# A helical minibinder against a Sulfolobus islandicus ATPase

The starting design was a 67-residue, three-helix minibinder set against an ATPase from Sulfolobus islandicus, possibly a single domain of it. All structures and effects described here were computed, not measured by experiment.

Target: MSYYGNLRSLGYTHHRAQDEVTKIARTIILSEFSSLSEIQQVIIKALSIMKQSRWRDLKKVSEGFLRRDIKDWTFNHALKQLINERIILKENEKYSLIDPLYSIVQ

Starting binder: SEEEDEEDEIVDRLVELIYRVLDAKDEEELREALRELREFAKEHYGKDDDQVDVVIAFVLEDREARQ

Modelled complex:
């Protein structure tokens, strides 16, 4: 059962359960990624949804979160930095998170 | 190839679902969009319940920041 589902079973309304889930995401962003650029942050959000992602898919979903195009050079720079910081990895031409953020949602 | 075309369609639909969450105007629309996004992540990306909660949290944070 998910954290959202656990809250609902404890009597939280739909609104309160969603508010608590949002609070966790904000905490994760502030505590682990506060120094990251906007583009680095949306890359992590995209990879939190996708298990493994081709470059073009990752870019498209990241642009979806931003609702604007990202220049290829800028996107590649953000990827390189996330790899250097060991937040994401590239394996078999696909990108993924090294440490799934689910361990923070306890 | 057919496999690449299928992946492209999945990604396009994911972006559409993200937009539905971000653009939802009332609680009913939001609830429906979140339900569909949750099932989509499980079906196409193999997410378990805890991982889906993280997905929902990030998308809701983005929606809240836009207000």
């Amino acid at each position: 059962m998910s954290y959202y589902g656990n809250l609902r079973s404890l009597g939280y309304t739909h609104h309160r359960a969603q508010d608590e889930v949002t609070k966790i995401a904000r905490t994760i962003i502030l505590s682990e990624f506060s120094s990251l650029s906007e583009i680095q942050q949306v890359i992590i959000k995209a990879l939190s949804i996708m298990k493994q992602s081709r470059w073009r898919d990752l870019k498209k979903v990241s642009e979806g979160f931003l609702r604007r195009d990202i220049k290829d050079w800028t996107f590649n720079h953000a990827l390189k930095q996330l790899i250097n910081e060991r937040i994401i990895l590239k394996e078999n031409e696909k990108y993924s998170l090294i440490d799934p953020l689910y361990s923070i949602v306890q | 190839s057919e496999e690449e075309d299928e992946e492209d369609e999945i990604v396009d639909r994911l972006v559409e679902l993200i937009y539905r969450v971000l653009d939802a105007k009332d609680e009913e629309e939001l609830r429906e969009a979140l339900r569909e996004l949750r099932e989509f992540a499980k079906e196409h990306y193999g997410k378990d319940d805890d991982q889906v909660d993280v997905v929902i949290a990030f998308v809701l944070e983005d929606r809240e920041a836009r207000q």

Binder helix 1 lay across the target's hydrophobic I49, M50, V61 and F65, with acidic side chains reaching target R54, R56, K60 and R67. Helix 3 met target K45, I49 and F65, and extended over residues near both ends of the target chain. Helix 2 touched target H14, H15 and Q18. All mutations below were in the binder.

## The loop before helix 3

The first design carried K47H. The lysine had rested on target I49 and hydrogen-bonded to the backbone of target S48. Relative to the start, K47H was predicted to strengthen the association, and it was kept. The histidine bonded to the target's I49 backbone and lay against I49 and K51, while binder G46 and Q51 gained hydrogen bonds to target K51. This small network probably explained the gain.

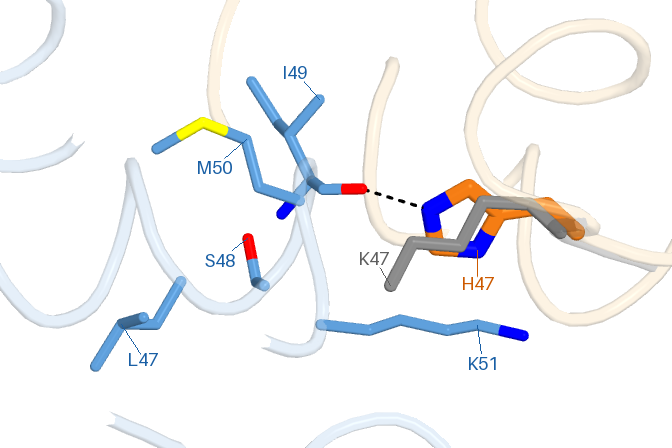
K47H beside target S48, I49, M50 and K51, with the old side chain in gray, the new one in orange and target residues in blue. Here and below, any dashes link polar atoms that lie close in one sampled model; the text goes by what most predictions agree on, which may be fewer bonds.

H47E replaced that histidine, the loop's contact with target I49 and K51. Were the binder to take on H47E, the expected result would be a loss of binding, so histidine stayed. The glutamate found no stable partner and the binder shifted. A negative charge near target K51 apparently could not substitute for a well-seated ring.

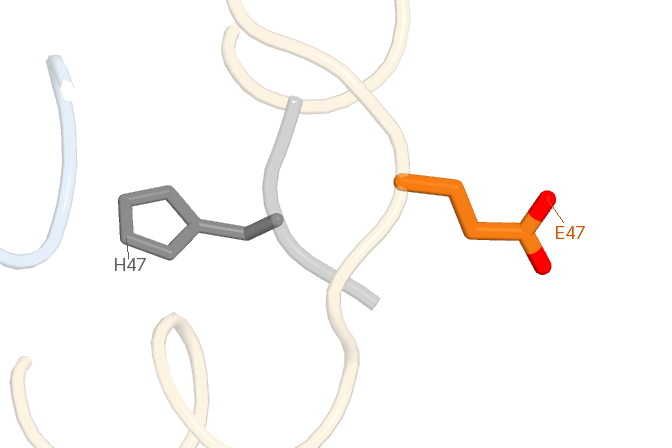
H47E, with the old binder laid onto the new pose and no target residue close enough to draw.

## The end of helix 3 and the face of helix 2

R66Q changed an arginine that lay against target R67, positive beside positive. With this mutation, predicted affinity was preserved, and R66 was retained. The glutamine only grazed R67, so any relief from repulsion may have been offset by lost contact.

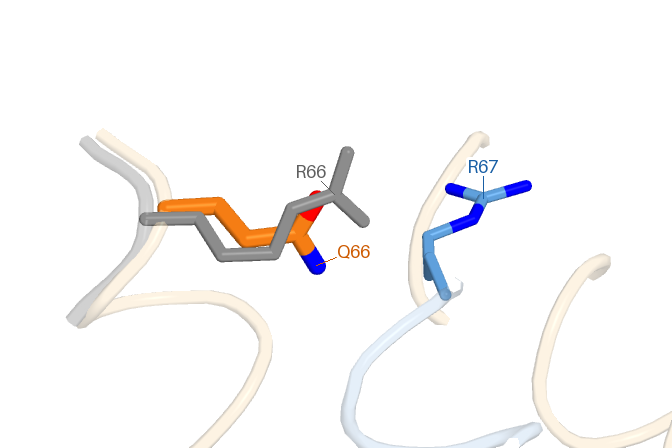
R66Q beside target R67.

L30G removed a helix 2 side chain that touched target Q18. The computed effect on affinity was detrimental, and the mutation was dropped. Glycine made no lasting contact, the binder moved, and its R31 and L34 left target H14 and Q18. Because glycine favors helices poorly, the cost may have come from a less well-supported fold as well as from the interface.

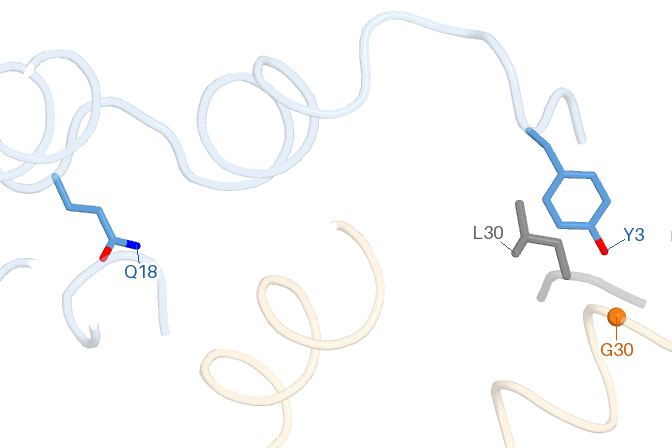
L30G with target Y3 and Q18.

## Helix 1

L14E altered a leucine nestled among target I49, M50 and V61. One would expect this variant to bind far more weakly than the best design so far, and it was discarded. No reliable bound arrangement emerged. The likely reason was the cost of burying a carboxylate among nonpolar side chains.

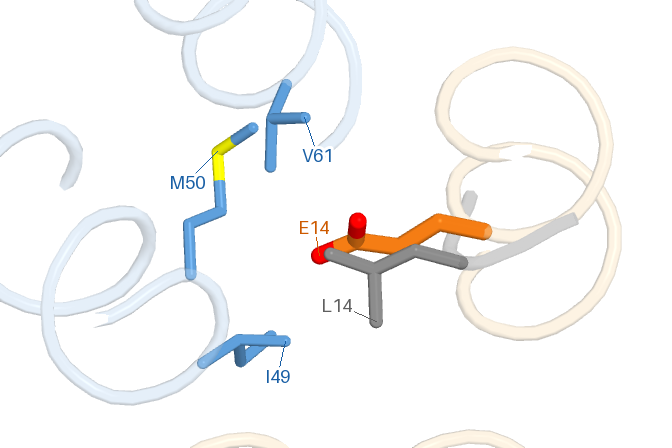
L14E with target I49, M50 and V61.

E4D shortened a glutamate that only brushed target R54 and R56. The modelled association was unaltered, and E4 stayed. The aspartate formed a salt bridge with R54, but an ion pair at the edge of an interface competes with water and probably added little.

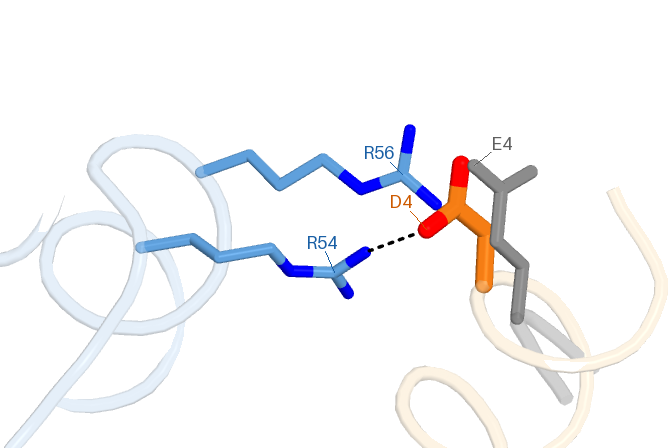
E4D near target R54 and R56.

## The middle of helix 3

D62K reversed the charge of an aspartate that paired with target K45 and touched F65. The predicted result was no change in binding, so D62 remained. The lysine still touched F65 and paired with target E38 instead, perhaps trading one salt bridge for an equivalent one.

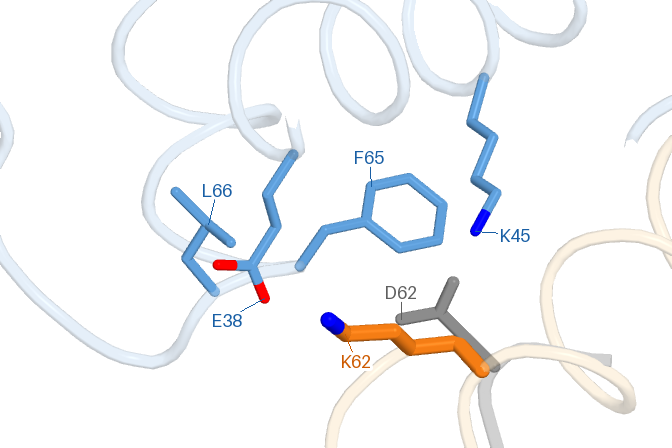
D62K with target E38, K45 and F65.

F58M replaced a ring that contacted target A25, I28, I29, K45, S48 and L101. Predicted affinity climbed, and K47H/F58M became the best design so far. The binder settled into a new position, with methionine against target K45, I49, F65 and Q106, while helix 2 gave up its contacts with target H14 and Q18. The flexible side chain plausibly fitted the hydrophobic patch better than the rigid ring had, although the shift made the cause hard to isolate. Those helix 2 contacts were evidently dispensable in this arrangement.

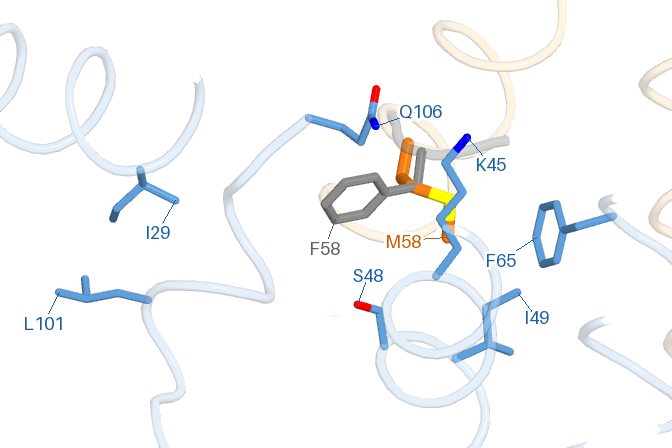
F58M with target I29, K45, S48, I49, F65, L101 and Q106.

## The acidic edge of helix 1 and the face of helix 3

E7W exchanged a glutamate that formed a salt bridge with target R54 but also sat near the like-charged target D57. No effect on affinity was expected, and the mutation was not kept. Tryptophan scarcely reached R54, suggesting that the original pairing had offered little net benefit.

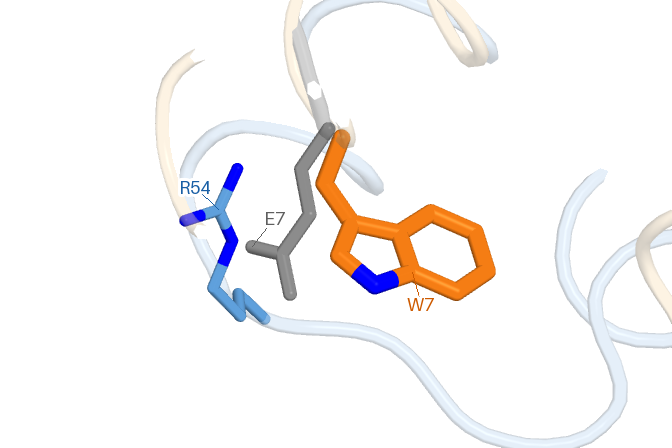
E7W beside target R54.

D8F replaced an aspartate that bridged target R54 and R56, again close to D57. This variant would be expected to bind about as tightly as the best design so far, which stayed unchanged. The ring lay against target R56, D57 and K60, and binder E4 picked up a salt bridge to R54. These contacts may have compensated for the lost ones.

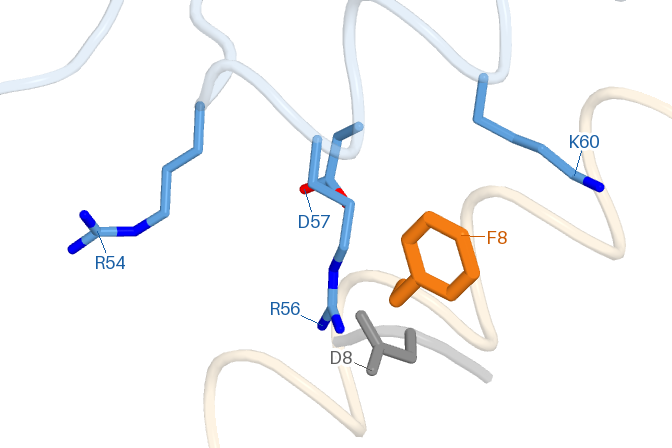
D8F with target R54, R56, D57 and K60.

V59I enlarged a helix 3 valine that by then only skimmed target I49. The predicted association was unaltered, and valine stayed. Isoleucine made only glancing contact with target I49 and F65, so its extra carbon probably buried little surface.

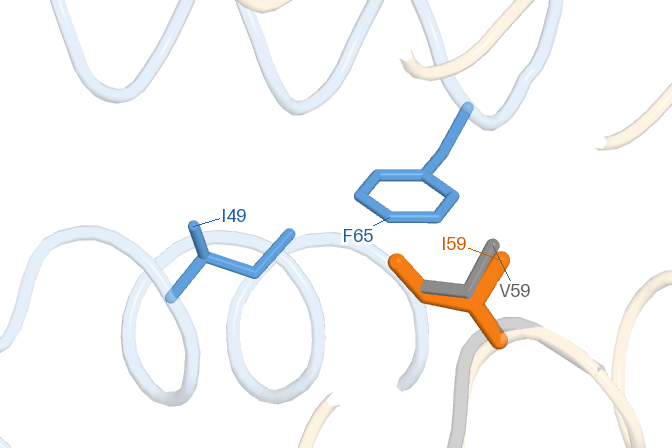
V59I near target I49 and F65, with the old binder laid onto the new pose.

D8L returned to the aspartate paired with target R54 and R56. Were the binder to take it on, no change in binding would be expected, and D8 was retained. Leucine touched target K60, and binder E7 also lost its bridge to R54. Together with D8F, this suggested that these salt bridges were not essential.

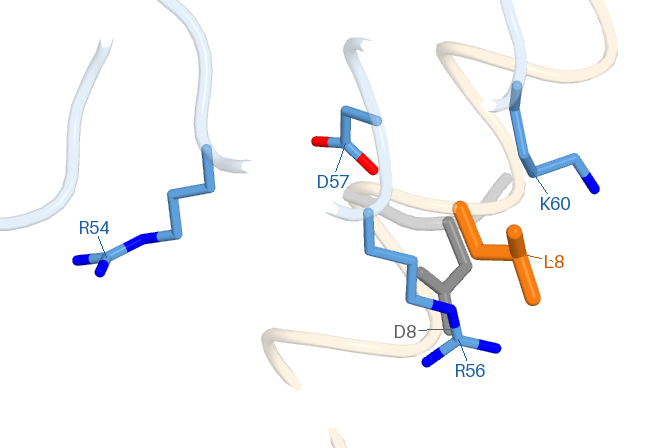
D8L with target R54, R56, D57 and K60.

## Helix 3 and the loop leading into it

D62N neutralized the aspartate that paired with target K45 and touched F65. Computed affinity held steady, and the mutation was set aside. Asparagine touched both residues and hydrogen-bonded to K45 and the F65 backbone, while the binder shifted and its M58 left target I49 and F65. Gains and losses may have cancelled.

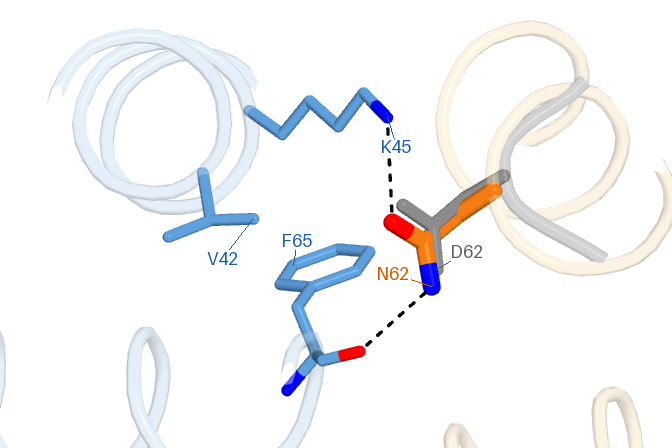
D62N with target V42, K45 and F65, with the old binder laid onto the new pose.

H47W enlarged the loop ring that contacted target I49 and K51. The predicted effect on affinity was strongly detrimental, and histidine was kept. Tryptophan preserved the bond to the I49 backbone and touched target S48, I49 and K51. However, binder G46 and Q51 lost their hydrogen bonds to target K51, and binder M58 left F65. The bulky ring may have disturbed the network around histidine, though the contacts did not fully explain so large a loss.

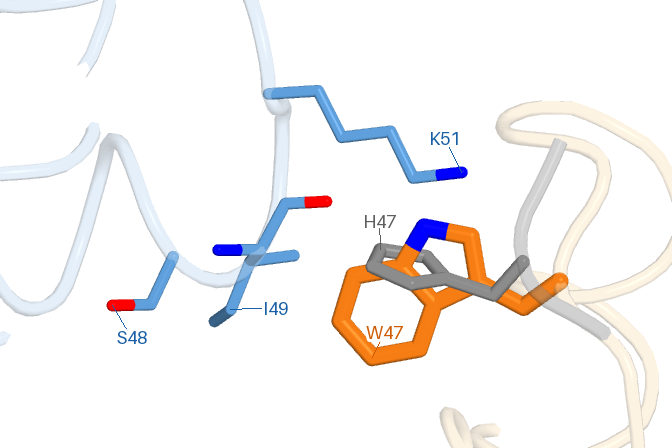
H47W with target S48, I49 and K51.

R66H changed the arginine near target R67, which now hydrogen-bonded to the target's F65 backbone. One would expect this variant to bind about as tightly as the best design so far, and R66 stayed. Histidine held no consistent contact, which implied, as glutamine had, that this position contributed little overall.

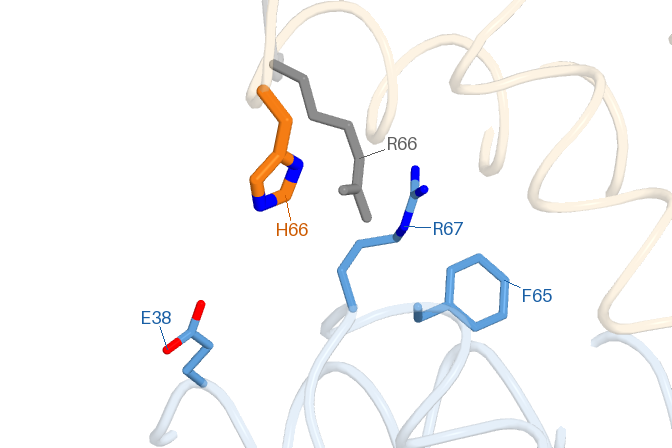
R66H with target E38, F65 and R67.

D62Y put an aromatic ring in place of the aspartate that contacted target K45 and F65. The modelled association was unaltered, and the mutation was not adopted. Tyrosine lay against target V42, K45 and F65 and bonded to the F65 backbone. Every residue tried here touched F65, and charge seemed to matter little.

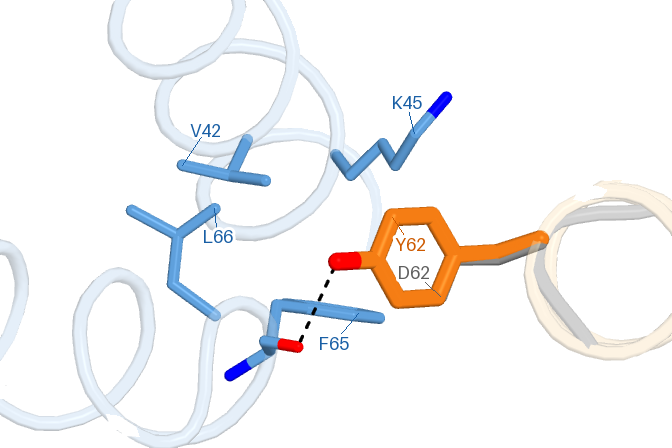
D62Y with target V42, K45 and F65, with the old binder laid onto the new pose.

## What the target favored

The best design overall was K47H/F58M, predicted to bind more tightly than the start, with a confidently modelled interface.

Final binder: SEEEDEEDEIVDRLVELIYRVLDAKDEEELREALRELREFAKEHYGHDDDQVDVVIAMVLEDREARQ

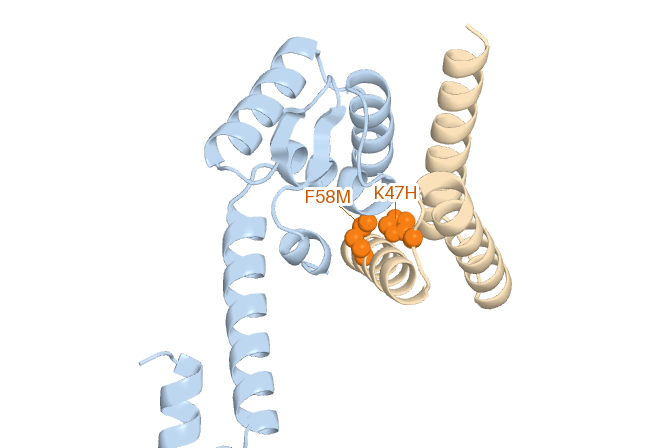
The final complex, with the target in pale blue, the binder in pale orange and the side chains changed by K47H/F58M as orange spheres.

The predictions favored nonpolar side chains over the target's I49, M50, V61 and F65, notably leucine at binder position 14 and flexible methionine at 58. Binder V15, I18, Y45 and V55 also covered this patch but were never varied. At position 47, the predictions preferred histidine, whose moderate size accompanied hydrogen bonds from the loop region to the target's I49 backbone and K51.

Binder positions 4, 7, 8, 59, 62 and 66 tolerated every substitution tried, and rearranging their salt bridges or adding bulk brought no predicted gain. The changes to avoid, by these predictions, were above all an acid at 14 or tryptophan at 47, followed by glutamate at 47 and glycine at 30.